Researcher: The site on PqqD, coenzyme PQQ synthesis protein D from Actinomycetes, mixes oily side chains with charged ones across helices and strands. How can an antibody Fv cover it while satisfying the polar groups it takes out of water?

Target: MMNFALAPEVSVTDTEHGTVLLDERTGRYWLLNGTGALALRALLDGTSPQGVVASLCQRFPDAGTAQVEQDVDNLLHALRTAKVAAS

Starting design: VH: EVQLVESGGGLVQPGGSLRLSCAASGFTFSDYYMNWVRQAPGKGLEWVGQIENKDFSYTTHYAESVKGRFTISRDDSKNSLYLQMNSLKTEDTAVYYCARLSDSGTSFDYWGQGTTVTVSS VL: DIVMTQTPLSLSVTPGQPASISCKSSQSPWIKPEDPNINWVLQKPGQSPQRLIYEASNRDSGVPDRFSGSGSGTDFTLKISRVEAEDVGVYYCMQNLNYPTFGQGTKLEIK

Predicted starting complex, target first:
Amino acid sequence: MMNFALAPEVSVTDTEHGTVLLDERTGRYWLLNGTGALALRALLDGTSPQGVVASLCQRFPDAGTAQVEQDVDNLLHALRTAKVAAS
Amino acid sequence: EVQLVESGGGLVQPGGSLRLSCAASGFTFSDYYMNWVRQAPGKGLEWVGQIENKDFSYTTHYAESVKGRFTISRDDSKNSLYLQMNSLKTEDTAVYYCARLSDSGTSFDYWGQGTTVTVSS
Amino acid sequence: DIVMTQTPLSLSVTPGQPASISCKSSQSPWIKPEDPNINWVLQKPGQSPQRLIYEASNRDSGVPDRFSGSGSGTDFTLKISRVEAEDVGVYYCMQNLNYPTFGQGTKLEIK
């Protein structure tokens, strides 16, 4: 029950400039940069937030672990606050 | 009409505890994320924390300045939001506001009148 | 966290004249909404805060049309076309993309 999912009305489109989340019910959308899209894809594949942090720290070794932890938390909170995450 | 009414403020000594309440009416309380925002005398607004609705398991989030000392809870059957404040410090002196997060999640669309907490020896 | 920077921090305006308040947000590096999560909150003397403008440009119910919000990206502006005595108070910009943060506030006074 801990797997992250998008709300059923939210669609995901990859573009050359990043990933677009569209709430098809309201028409609202969000743009994720490359790092945000990597984090989202990992979450959707069932990776835990801690696992996402570890993966991103490995991919970007100059990033601070605390900053990556905060950025993953900020992403998850933004998605939940915008009500694009499944409950 | 939407109303939010805070209560439970008062004078307390450093290291003490206090519990604030916010009574909600005029909307389906259980659908909304709820927040606490405070304002120290003569200062600006500072977010304290948020509690999500039941669909998100009432998950809570806190500003770093209060983490580990304050606990937000809610009772949807009573349309009530709570703030348990422990290990109070003089810098916690403020007016505490209850605020409802809008449906879109972008703003606080309704605020209570506030309740005053004074932490002083 | 996203930092909100307001200018000016204080305004003194002759009644009937315009006022303009600027707000600059730092950016989240990972996620950006189409609609800006910038809001304006007014706290009149002795009162609780109240929502004034949401999503950068939408007036809340009962807000006179002399108030307008605009901006995009990181730069946002609140304008009052003709200041009235009832407009005195402190204006805060606010964002809630991740966790809520407020600007320092701009105190509007009548001279």
């Amino acid at each position: 029950m801990m797997n992250f999912a998008l709300a059923p009305e939210v669609s995901v489109t990859d573009t050359e400039h990043g990933t677009v989340l569209l709430d098809e019910r309201t028409g609202r959308y969000w743009l994720l940069n490359g790092t945000g899209a990597l984090a989202l894809r990992a979450l959707l594949d069932g990776t835990s937030p801690q696992g996402v942090v570890a993966s991103l720290c490995q991919r970007f070794p100059d990033a601070g672990t605390a900053q990556v932890e905060q950025d993953v938390d900020n992403l998850l909170h933004a998605l939940r606050t915008a009500k694009v995450a499944a409950s | 009409e939407v109303q939010l009414v805070e209560s439970g403020g008062g004078l307390v000594q450093p290291g003490g505890s206090l519990r604030l309440s916010c009574a909600a009416s005029g909307f389906t309380f259980s659908d909304y994320y709820m927040n606490w925002v405070r304002q120290a005398p003569g200062k600006g607004l500072e977010w304290v924390g948020q509690i999500e609705n039941k669909d998100f398991s009432y998950t809570t989030h806190y500003a770093e300045s209060v983490k580990g000392r304050f606990t937000i809870s809610r009772d949807d059957s009573k349309n009530s939001l709570y703030l348990q404040m422990n290990s109070l410090k003089t810098e916690d002196t403020a007016v505490y506001y209850c605020a409802r997060l809008s449906d879109s999640g972008t703003s606080f669309d309704y605020w209570g009148q506030g309740t005053t907490v004074t932490v002083s020896s | 966290d996203i930092v909100m920077t307001q200018t000016p921090l204080s305004l003194s305006v002759t009644p009937g004249q315009p006022a303009s308040i600027s707000c600059k947000s730092s950016q989240s590096p990972w996620i950006k909404p189409e609609d800006p999560n910038i809001n304006w909150v007014l706290q009149k003397p002795g009162q609780s805060p109240q929502r004034l403008i949401y999503e950068a440009s939408n007036r809340d119910s009962g807000v006179p049309d002399r108030f307008s919000g605009s901006g995009s990206g990181t730069d946002f502006t609140l304008k009052i076309s003709r200041v009235e005595a009832e407009d005195v108070g402190v204006y805060y910009c606010m964002q809630n993309l991740n966790y809520p943060t407020f600007g320092q506030g701009t105190k509007l006074e009548i001279k």

Modeller: We can compare variants, though every structure and outcome here is computed rather than measured. Numbering is sequential along each chain. Binder residues carry VH or VL, and the rest are the target's. Each trial is judged against the incumbent, the best design so far.

Researcher: What does VL Y99W do in CDR-L3?

Modeller: The predicted effect is neutral, and the incumbent stays. Tryptophan, like tyrosine, hydrogen-bonds to target D73 and rests against H77, so either aromatic donor seems to serve.

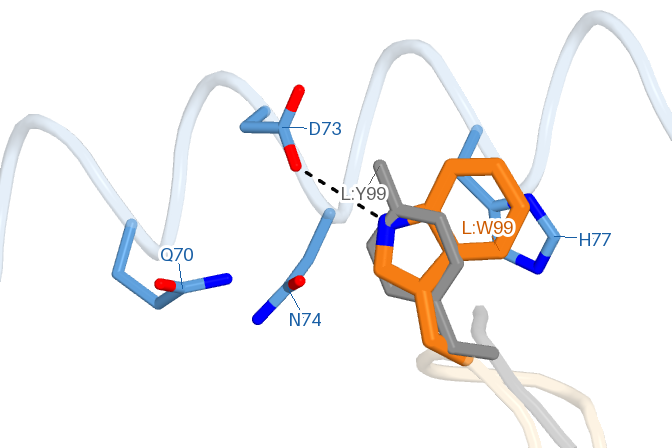
VL Y99W near target D73 and H77, with the old side chain gray, the new one orange and target residues blue. Only one of the repeated predictions is pictured each time, with dashes for its possible hydrogen bonds; a bond that most other predictions lack is treated as absent in the text.

Researcher: And VH S104K in CDR-H3?

Modeller: It is a poorer predicted binder. Serine lightly brushes target R28 and T81. Lysine might crowd or repel R28, but the variant cannot be placed reliably.

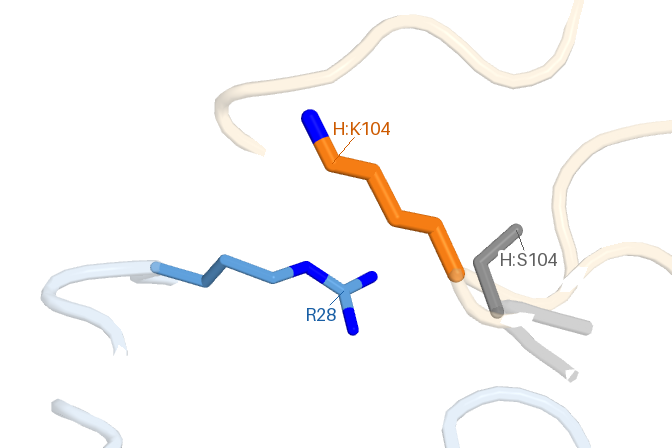
VH S104K beside target R28.

Researcher: What about VH F56R in CDR-H2?

Modeller: That is predicted to weaken binding. Phenylalanine lies against target R80, A85 and S87. Arginine's position is uncertain, though a positive charge beside R80 is a plausible liability.

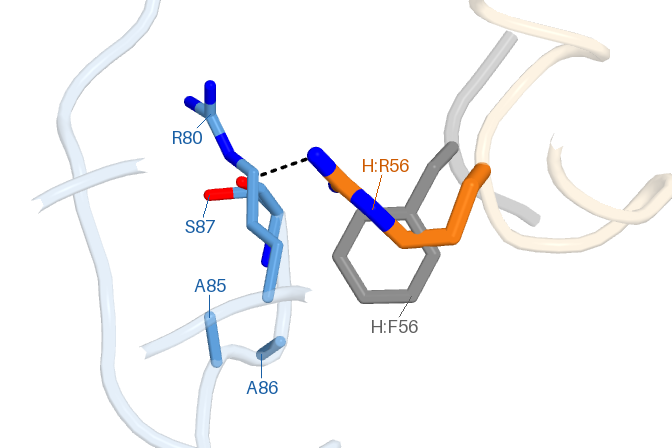
VH F56R with target R80, A85, A86 and S87.

Researcher: Suppose VH F56L comes with VH T106Y in CDR-H3?

Modeller: The modelled interface improves, and the pair enters the incumbent. Leucine keeps nonpolar contact with target R80 and S87, exchanging A85 for A86. Where threonine only skims R28, tyrosine lies against it and hydrogen-bonds to both R28 and target W30. That longer reach looks useful, but neither change is tested alone.

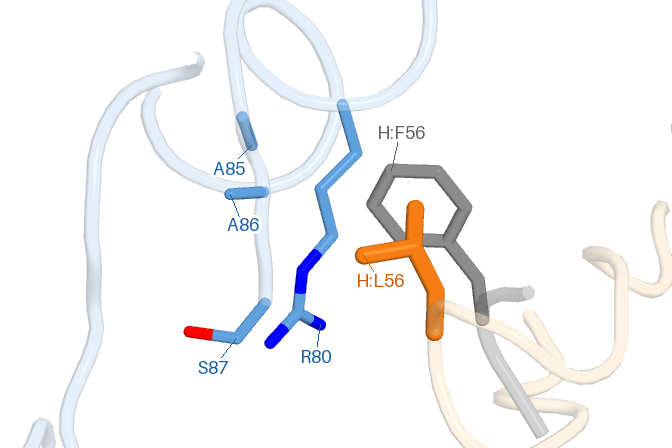
VH F56L with target R80, A85, A86 and S87.

Researcher: How does VL P33E fare in CDR-L1?

Modeller: The predicted effect is strongly negative. Proline sits against target W30, while the glutamate variant has no dependable placement. Proline may supply both a nonpolar surface and a restraint on the loop.

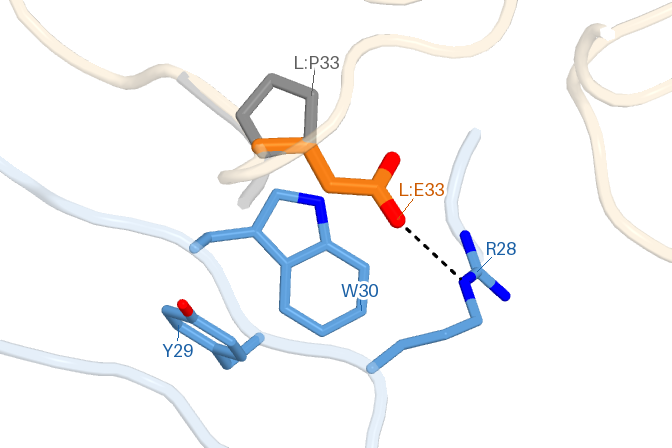
VL P33E near target R28, Y29 and W30.

Researcher: And VH S104Q together with VL E34L in CDR-L1?

Modeller: This is a far poorer predicted binder. In the incumbent, the serine's backbone hydrogen-bonds to target R28, and the glutamate lies against Y29, pairing backbone to backbone. The variant's geometry is unresolved, and the blame cannot be divided.

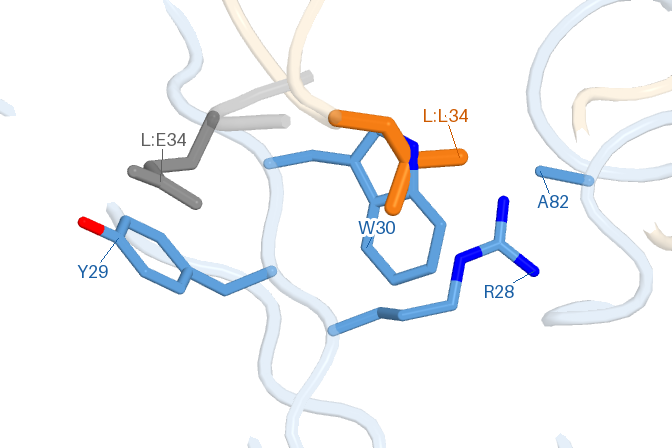
VL E34L laid onto the earlier design's pose, near target R28, Y29 and W30.

Researcher: What of VH Y106N with VL Y99F?

Modeller: The modelled interface deteriorates sharply. Asparagine hardly reaches target R28, losing tyrosine's hydrogen bonds to it and to target W30. Phenylalanine still meets N74 and H77 but lacks the hydroxyl that bonds to D73. Either loss could matter.

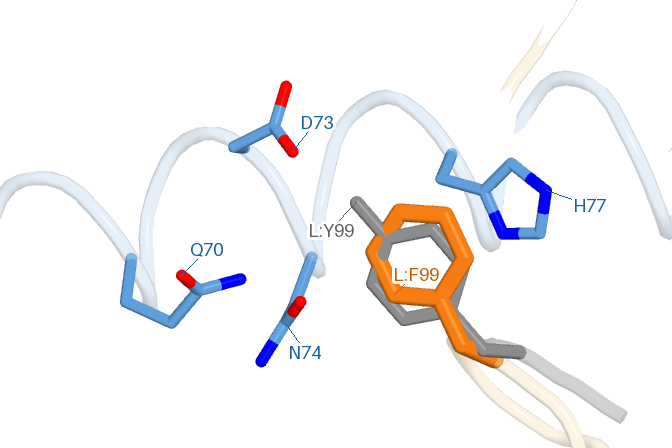
VL Y99F with target D73, N74 and H77.

Researcher: What happens with VL L97N in CDR-L3?

Modeller: The predicted effect is negative. Both side chains only graze target A78, so the contacts do not explain it.

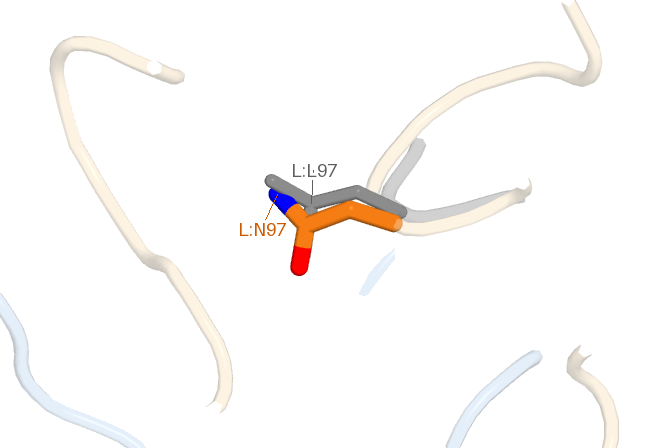
VL L97N, with no target residue close enough to draw.

Researcher: And VL W30K in CDR-L1?

Modeller: It is predicted to weaken binding greatly. Tryptophan nestles among target T35, G36, A39, L56, D71, V72 and L75, with its backbone bonded to that of N33. The lysine variant cannot be positioned with confidence. A slender, charged chain is probably a poor substitute for a broad ring in this largely nonpolar pocket.

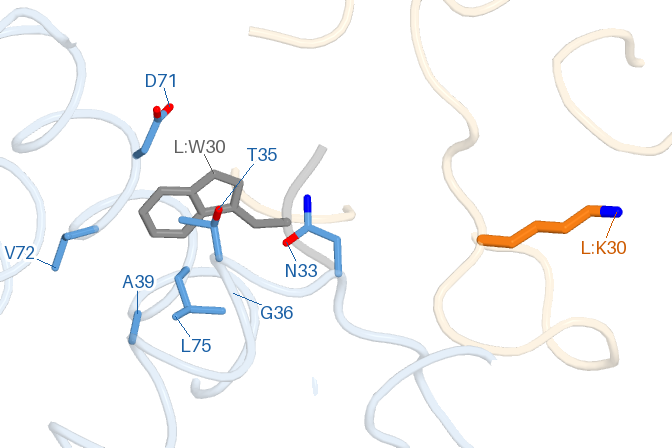
VL W30K laid onto the earlier design's pose, among target N33, T35, G36, A39, D71, V72 and L75.

Researcher: What about VL K32E in the same loop?

Modeller: It is a better predicted binder and becomes the incumbent. The backbone hydrogen bond with target L31 persists, although lysine's packing there goes. Elsewhere, VH D31 gains a backbone hydrogen bond to K83 and VH Y33 settles against R80 and T81, while VH Y106 stops leaning on R28. Charge reversal may help, but no new salt bridge explains the gain.

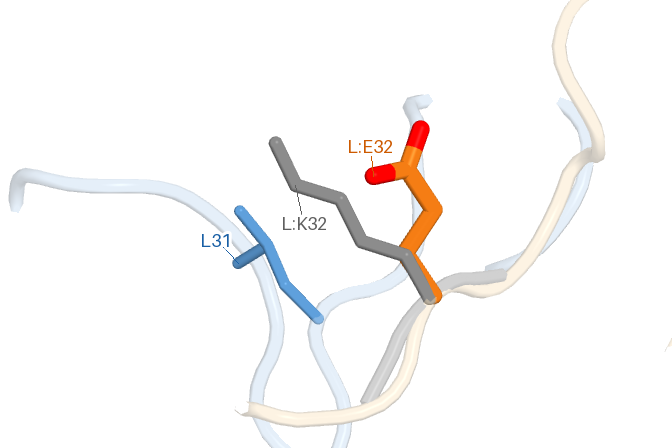
VL K32E beside target L31.

Researcher: How does VH Y33K do in CDR-H1?

Modeller: The modelled interface deteriorates badly. Tyrosine hydrogen-bonds to the backbone of target R80 and lies along R80, T81 and K83. Lysine has no trustworthy placement, but would presumably trade that ring contact for a positive charge among basic neighbours.

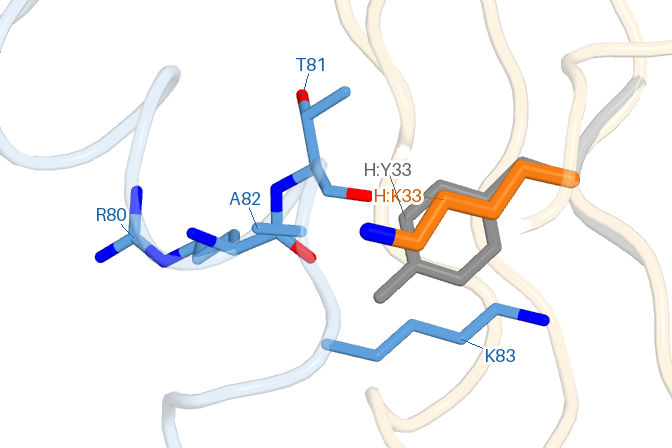
VH Y33K laid onto the earlier design's pose, near target R80, T81 and K83.

Researcher: And VH D31W, also in CDR-H1?

Modeller: The result is a much poorer predicted binder. Aspartate bonds through its backbone to target K83, and the variant's contacts are uncertain. A small, acidic residue may suit that neighbourhood better than a bulky ring.

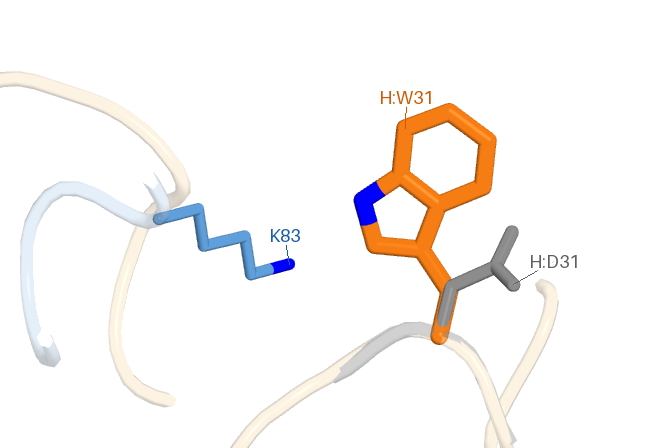
VH D31W laid onto the earlier design's pose, beside target K83.

Researcher: Suppose VH D31R is paired with VL P33V?

Modeller: The predicted effect is heavily negative, with no reliable arrangement of the complex. Arginine could repel target K83, aspartate's partner, and valine could lose proline's fit against target W30. This trial cannot separate those possibilities.

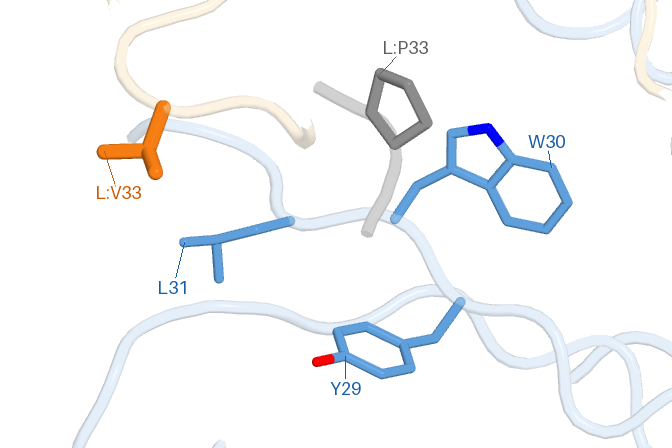
VL P33V laid onto the earlier design's pose, near target Y29, W30 and L31.

Researcher: What about VL E32I with VL L97Y?

Modeller: Together they are predicted to weaken binding substantially. Isoleucine retains the backbone bond with target L31, but tyrosine only brushes A78, against which the incumbent's leucine now rests. Contacts from VH D31 to K83, VH L101 to T81 and VH Y106 to the A78 backbone also disappear, suggesting a wider shift that either change might cause.

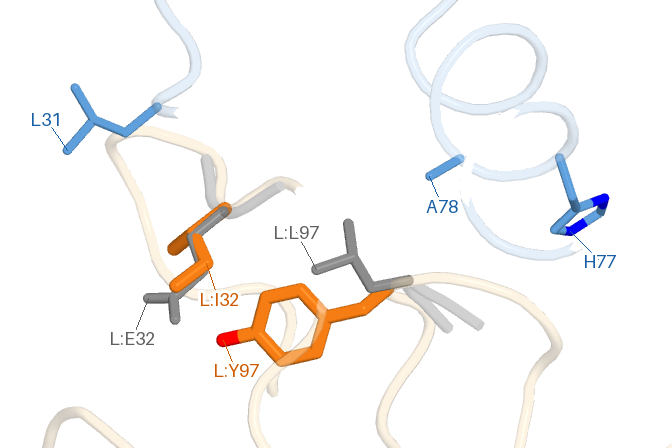
VL E32I and VL L97Y with target L31, H77 and A78.

Researcher: And VL E34Y alone?

Modeller: The modelled interface deteriorates greatly. Tyrosine preserves the backbone pairing and packing with target Y29, so local contacts offer no explanation. Farther away, VH D31, VH S104 and VH Y106 lose hydrogen bonds to K83, R28 and A78 respectively, while contacts form at target H77 and N33. The larger ring may alter how the Fv sits.

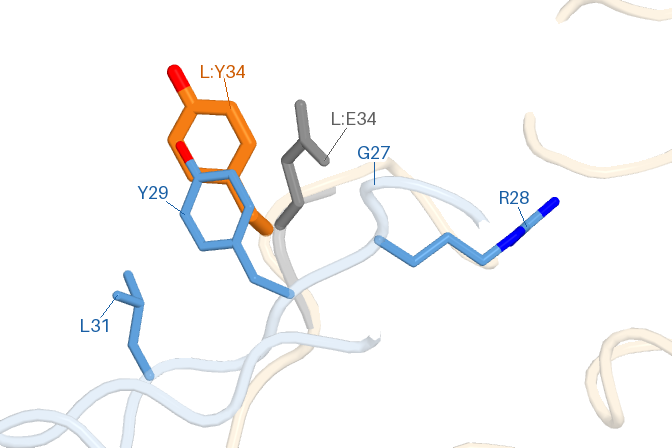
VL E34Y near target G27, R28, Y29 and L31.

Researcher: What does VH E52Y do in CDR-H2?

Modeller: It is predicted to strengthen binding and joins the incumbent. Glutamate forms a salt bridge with target R80 in the starting design, but by now merely lies against it. Tyrosine keeps that contact, and an aromatic face may suit arginine well. VH D103 also gains a salt bridge with K83, while VH Y33 loses its hold on R80, so the benefit may be partly indirect.

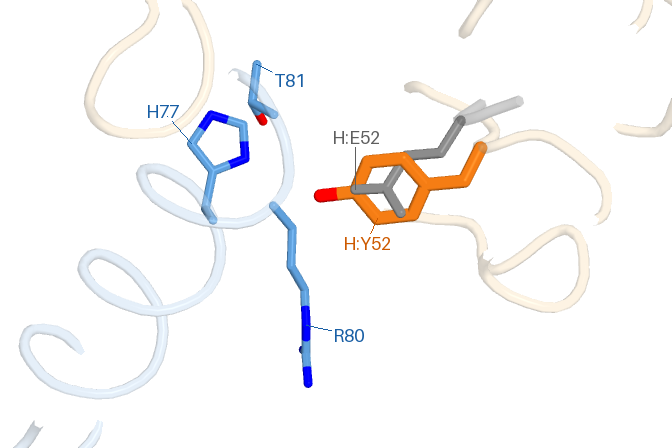
VH E52Y with target H77, R80 and T81.

Researcher: Which design comes out best overall?

Modeller: The one carrying VH E52Y, VH F56L, VH T106Y and VL K32E. It is a far better predicted binder than the start, with a confidently modelled interface.

Final design: VH: EVQLVESGGGLVQPGGSLRLSCAASGFTFSDYYMNWVRQAPGKGLEWVGQIYNKDLSYTTHYAESVKGRFTISRDDSKNSLYLQMNSLKTEDTAVYYCARLSDSGYSFDYWGQGTTVTVSS VL: DIVMTQTPLSLSVTPGQPASISCKSSQSPWIEPEDPNINWVLQKPGQSPQRLIYEASNRDSGVPDRFSGSGSGTDFTLKISRVEAEDVGVYYCMQNLNYPTFGQGTKLEIK

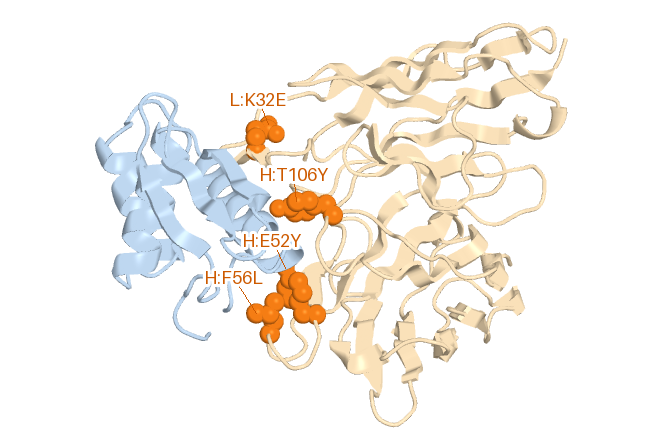
The whole final complex, target pale blue and binder pale orange, with side chains that differ from the start as orange spheres.

Researcher: So what does this target want from a binder?

Modeller: The predictions favor a CDR-L1 that combines nonpolar packing with backbone pairing. VL W30 fills the pocket between helices, VL I31 and VL P33 meet target W30, and glutamates at VL 32 and 34 pair with the strand at target L31 and Y29. In CDR-L3, they favor leucine at VL 97 and an aromatic hydrogen-bond donor at VL 99, facing D73 and H77.

Around target R80 to K83, they favor tyrosines at VH 33 and 52, with aspartates at VH 31 and 103, although the latter is never varied. A nonpolar side chain at VH 56 goes with tyrosine at VH 106, which ends up linking target W30 and A78. The things to avoid are added positive charge near target R28, R80 or K83, bulky rings at VH 31 or VL 34, and losing the tryptophan or proline at VL 30 and 33.